Side-chain substitutions in a minibinder against signal peptidase I

The target is signal peptidase I from Chloroflexota, or possibly one domain of it: MTNFRSLIIPFIKNLLNILIFRKNYMIFKISEINSNSMEPNFHEGSYYLLRKISDFSKIKRNDVVVYFCDIHSINHIKRAVALPNENLKIIDKYFFVNQEKIQNISIPFSVNFDCDIGENEYFMLSDNTSLFGKSCDSVKTGPIKKENILGSII

The starting binder has 94 residues: MIIPSKLKELESSKRVIKRVARRVGARFQGSLEVEGPDRRQFFFLRKKVGGESIWIPFEIDARGTVTIWTPDRRLEREAARELRRAIREEEARQ

The two are predicted to dock like this:
Amino acid sequence: MTNFRSLIIPFIKNLLNILIFRKNYMIFKISEINSNSMEPNFHEGSYYLLRKISDFSKIKRNDVVVYFCDIHSINHIKRAVALPNENLKIIDKYFFVNQEKIQNISIPFSVNFDCDIGENEYFMLSDNTSLFGKSCDSVKTGPIKKENILGSII
Amino acid sequence: MIIPSKLKELESSKRVIKRVARRVGARFQGSLEVEGPDRRQFFFLRKKVGGESIWIPFEIDARGTVTIWTPDRRLEREAARELRRAIREEEARQ
């Protein structure tokens, strides 16, 4: 006896995944407004493939994220350095996530900062450390709500 | 929102912002200062409203001009009112 249901359900699920997968991507150009905030790793005027956030495509630590900024009403591109339900500290010149020092990131001055990231929030940071405090990332605005995230660069 | 002041020292600015935090029922999350000729001080408050957490960031430039970076208009107005009051109190202290 052929189990028609067991063949059809996986096929339909696969077809739906293909349709969803096809719609989950877009091209993102780094604009003049976002300028050199992600230098040296990402460059103004260049195009990148963005995978949209969804139930099946979540933001991972160190993903490069595009999100809508409520304050400036534009899209920003920054690195997710702290994830939901994590703790971020800046002690002296160094960043710590859940008490583990983030390698290869430091700032040119001494700071004490302690931030608990909410369950639907991410802490975003510019790759260009010369713009620390000047770039519109989480240092300026606080953590970014998940609902404002468009996706991540592949 | 933009509010003038004569705040310069990080500790004076911190006292003012902590006063605002108490008066608006927010938690003081922290502060930082970016040094240089175009100096900036940043302060972060977090207030829970109806189970949601709302940030109230403050930026103070080298001239003492304070900018409040919160998208919640009611909370922005309340924070601005208490900030003006706290600035007056701090400046009178000196």

The site combines a target strand around F113 and C115, loops carrying F109 and F132, and a short helix from S138 to T141. The binder faces it mainly with strands 2, 3 and 4. Every structure and effect described here comes from computation, not measurement. Each variant is made from and compared with the reference, meaning the best design so far.

The first variant is G36N, in a binder loop where glycine has no steady contact with the target. Predicted affinity goes up. The asparagine packs on target F109 and K134 and hydrogen-bonds to the backbone of S130 and F132. Its amide probably anchors the loop in a way glycine cannot. This variant becomes the reference.

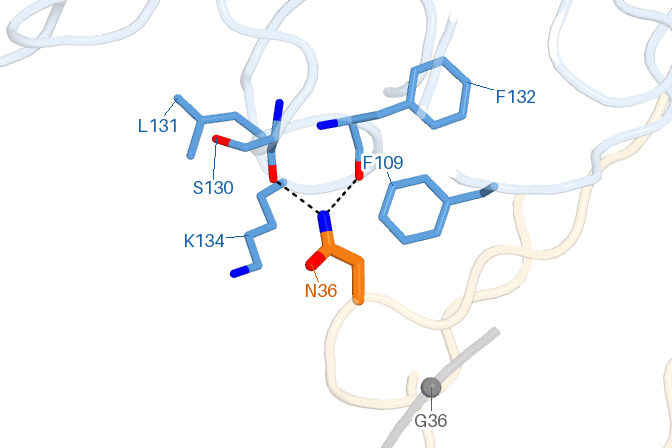
G36N near target F109, S130, F132 and K134, with the old binder laid onto the new pose, the old side chain gray, the new one orange and target residues blue. Dashes in these pictures mark polar contacts in a single prediction; the description keeps to bonds found in a majority of the models.

E59T replaces a strand 4 glutamate that forms a salt bridge with target K140. After this substitution, the binder is predicted to bind far more loosely. No reliable pose emerges. Threonine is short and neutral, so loss of the charge pair is a likely cause.

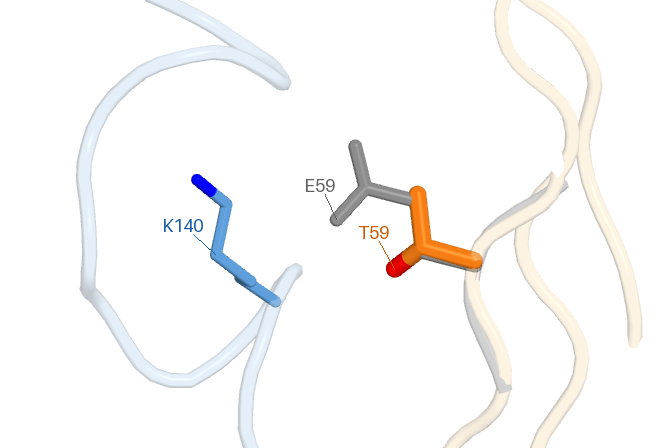
E59T beside target K140.

F42M + W55Y changes two aromatic residues. Binder F42, on strand 3, packs on target G133 and K140, while W55, on strand 4, packs on C115, E121 and P143 and hydrogen-bonds to E121. The computed result is a large loss of binding. Methionine only grazes its partners, and tyrosine rests on G142 instead of tryptophan's neighbors. Both seem to cover the surface less well, but their effects cannot be separated.

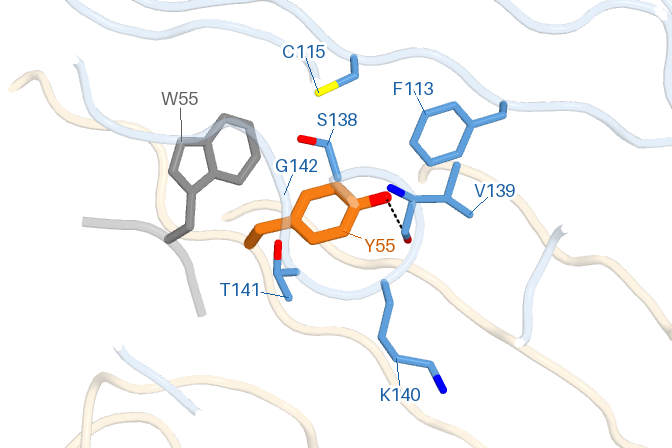
W55Y with target F113, C115 and S138 through G142.

Q29L alters a strand 2 glutamine that lightly brushes target D114 and D116. Predicted affinity falls sharply, and the binder cannot be placed with confidence. Leucine may be unwelcome beside two carboxylates, though such faint contacts hardly explain so large an effect.

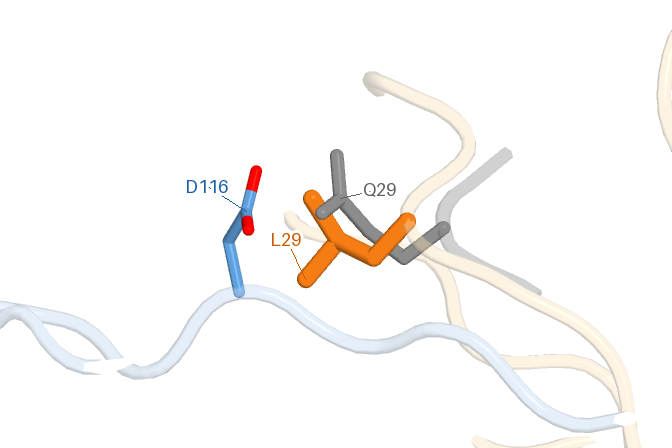
Q29L near target D116.

W55R changes only the tryptophan lying against target C115, E121 and P143. The binder is expected to hold far more weakly, and its pose is uncertain. Arginine could in principle pair with E121, but the result suggests that the broad indole ring matters more than a complementary charge.

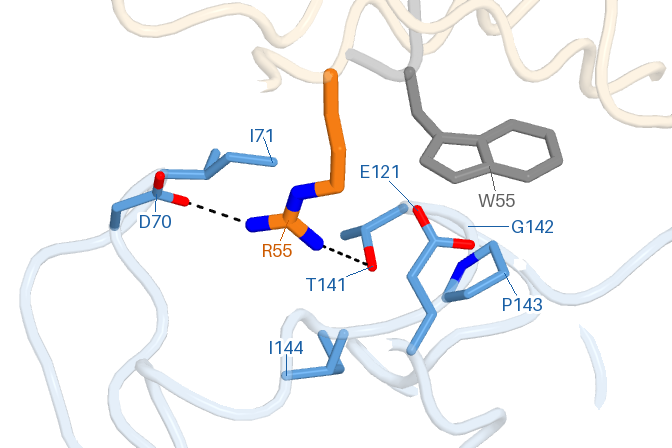
W55R among target residues including E121, G142 and P143.

G30K adds a long, charged side chain on strand 2, where glycine just reaches target D114. Modelled binding is far poorer than for the reference, with no dependable pose. Despite the nearby acid, there may be no room for lysine, or the strand may need glycine's backbone freedom.

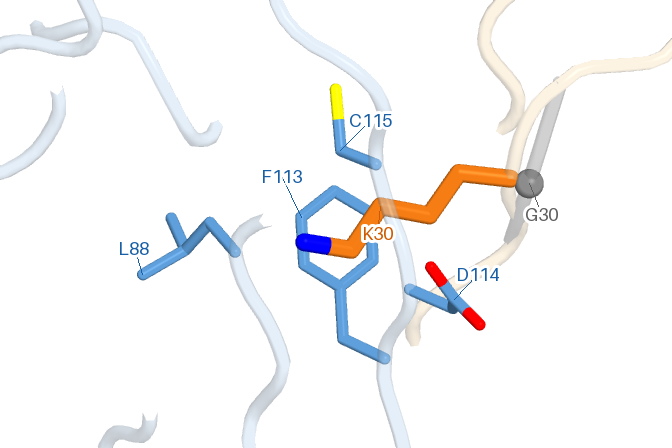
G30K near target F113, D114 and C115, with the variant laid onto the earlier design's pose.

N36T replaces the asparagine that packs on target F109 and K134 and bonds to the backbone of S130 and F132. Predicted affinity drops steeply, and no convincing complex forms in the model. Threonine is polar too, but its short, branched side chain probably cannot reproduce the amide's hydrogen bonds.

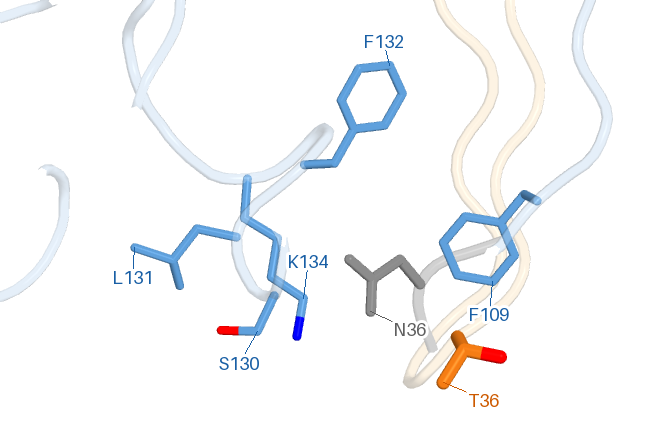
N36T with target F109, S130, F132 and K134.

E33V changes a strand 2 glutamate in marginal contact with target V111. The binder is now predicted to bind more tightly. Valine's contact with V111 is just as slight, but neighboring binder L32 picks up packing on target F132. Valine favors strand conformations, so it may help indirectly by steadying this stretch. The new reference carries G36N + E33V.

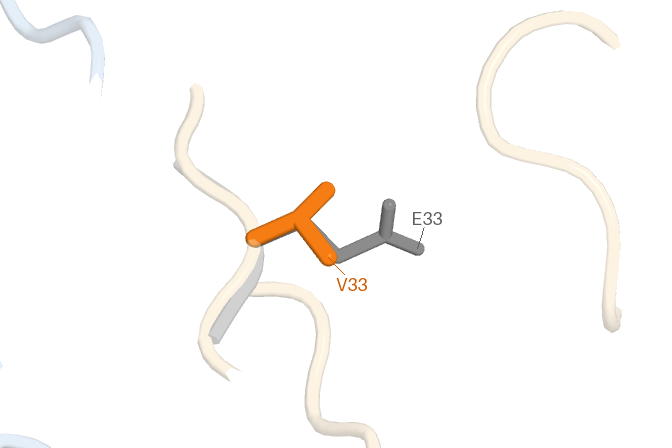
E33V, with no target residue close enough to be drawn.

E59H again replaces the salt-bridge partner of target K140. The prediction is a loss relative to the reference. Histidine makes no lasting target contact, and packing also disappears between binder L32 and target F132, binder W55 and target E121, and binder P71 and target D70. As with threonine, a largely neutral side chain seems unable to stand in for the carboxylate.

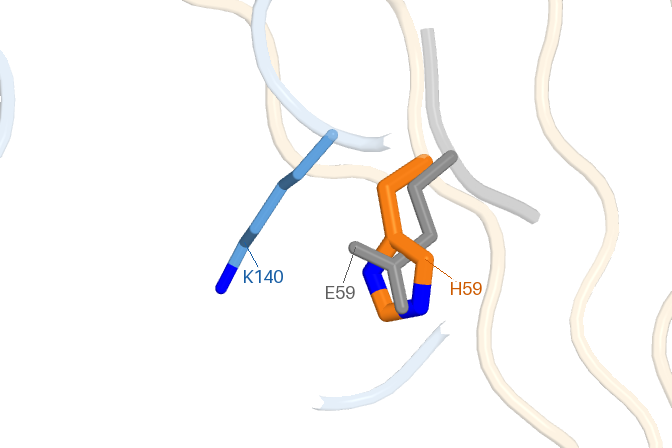
E59H beside target K140.

L32P + R46K changes the strand 2 leucine that packs on target V111, F113 and F132, and the strand 3 arginine paired with target E121. Computed affinity goes far down. Lysine keeps the salt bridge, but proline only skims V111, N112 and F113, and binder N36 loses its F109 packing and its bonds to the target backbone. Proline tends to disrupt strands and is the likelier culprit, although neither substitution is tested alone.

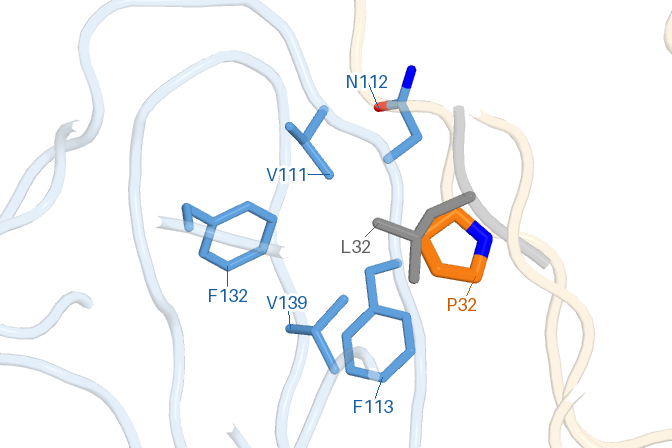
L32P with target V111, N112, F113, F132 and V139.

P37Q replaces a loop proline that sits at the edge of contact with target K134. The binder is expected to bind about as before. Glutamine hydrogen-bonds to K134, and a like-charge approach between binder E52 and target E147 disappears. An exposed hydrogen bond may gain little over bonding to water. The reference keeps P37.

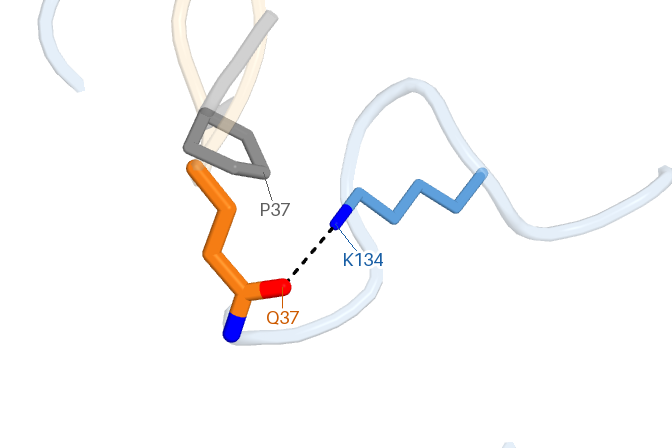
P37Q beside target K134.

P57T + E59L changes the strand 4 proline resting on target T141 along with the glutamate paired with K140. Modelled binding suffers a large loss. Threonine packs on K140 and bonds to its backbone, while leucine finds no steady partner. Binder R40 and W55 gain packing on target K134 and G142, respectively, but N36 loses its backbone bonds and its K134 packing. The missing salt bridge fits the other results at position 59, though P57T may contribute.

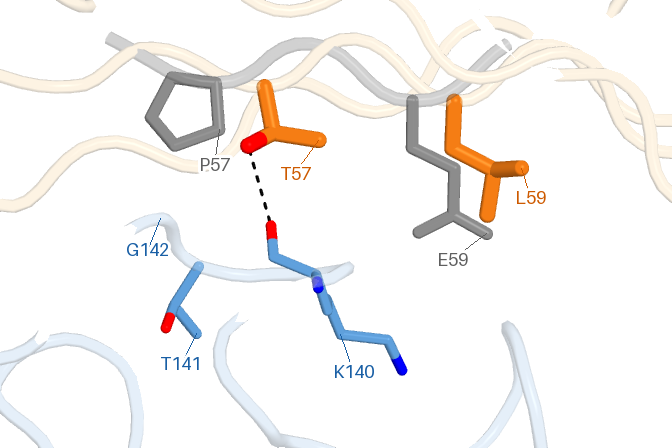
P57T + E59L with target K140, T141 and G142.

P57Q changes only the proline on target T141. Predicted affinity is much lower, and the model finds no trustworthy placement. The compact ring may both fit against the target helix and set the local backbone shape, roles that a flexible glutamine would fill poorly.

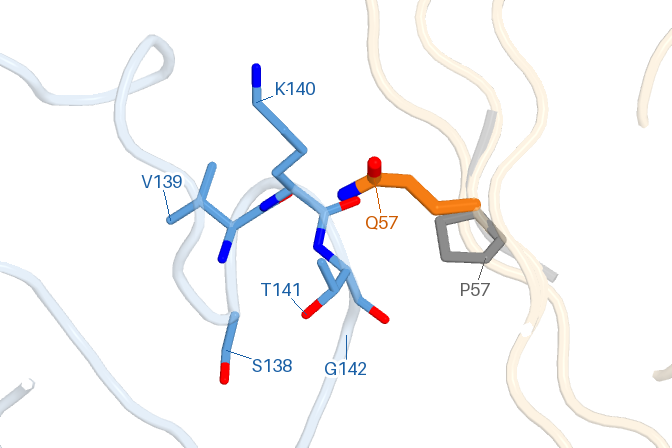
P57Q near target S138 through G142, with the variant laid onto the earlier design's pose.

Q29N + F44Q shortens the glutamine near target D114 and D116 and replaces the strand 3 phenylalanine packed on F113, V139 and G142. The binder is predicted to bind much more loosely, and its position is unresolved. Putting an amide on a hydrophobic patch is a plausible cause, but Q29L shows that position 29 can be sensitive too.

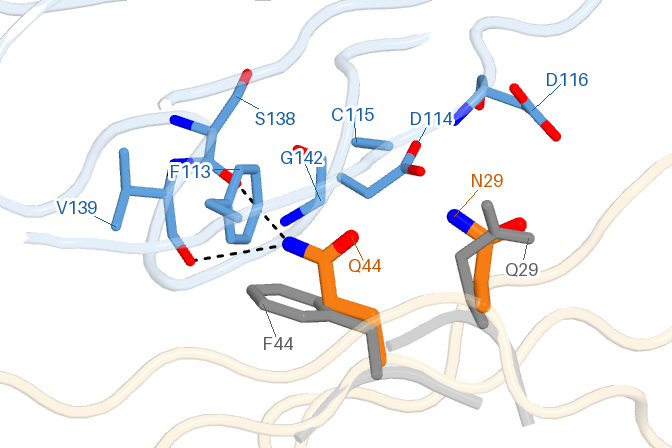
Q29N + F44Q with target residues including F113, D114, D116, V139 and G142.

S31A + F44Y changes a strand 2 serine that grazes target N112 and F113, together with the phenylalanine on F113, V139 and G142. The computed result is a gain in binding over the reference. Tyrosine retains the ring's packing and adds a hydrogen bond to the V139 backbone, while alanine lightly touches V111, N112 and F113. The added bond is an attractive explanation, but the gain belongs to the pair. Both substitutions are kept.

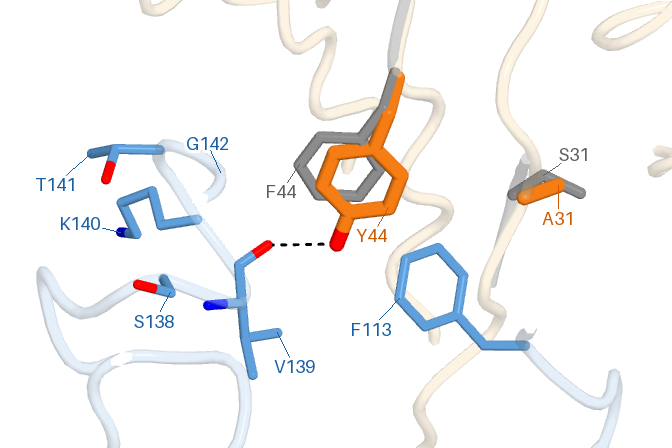
S31A + F44Y with target F113 and S138 through G142.

The best design overall carries S31A + E33V + G36N + F44Y. It has a confidently modelled interface, in which binder V33 makes a backbone-to-backbone hydrogen bond with target S110, and it is predicted to bind far better than the start.

Its sequence is: MIIPSKLKELESSKRVIKRVARRVGARFQGALVVENPDRRQFFYLRKKVGGESIWIPFEIDARGTVTIWTPDRRLEREAARELRRAIREEEARQ

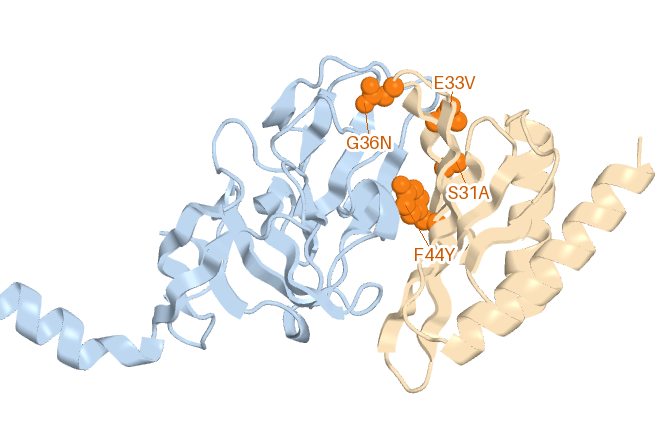
The final complex, with the target pale blue, the binder pale orange and side chains that differ from the start as orange spheres.

The predictions favor a binder that covers this target's hydrophobic surface and fastens it with well-placed polar groups. Binder L32 and V34 supply nonpolar packing around target F109, F113 and F132, with strand-friendly valine at 33. The aromatics F42, Y44 and W55 cover the stretch from G133 to P143, and tyrosine at 44, tested only with alanine at 31, also bonds to the target backbone. Position 36 favors asparagine for the backbone of S130 and F132, and position 59 favors glutamate opposite K140. Binder R46 supplies a positive charge beside target E121, while Q29, G30 and P57 are best left alone.

The predictions argue against neutralizing position 59, replacing the large rings, adding bulk at 30 or, less certainly, putting proline at 32. A nearby opposite charge or an extra exposed hydrogen bond is not enough, by itself, to expect tighter binding.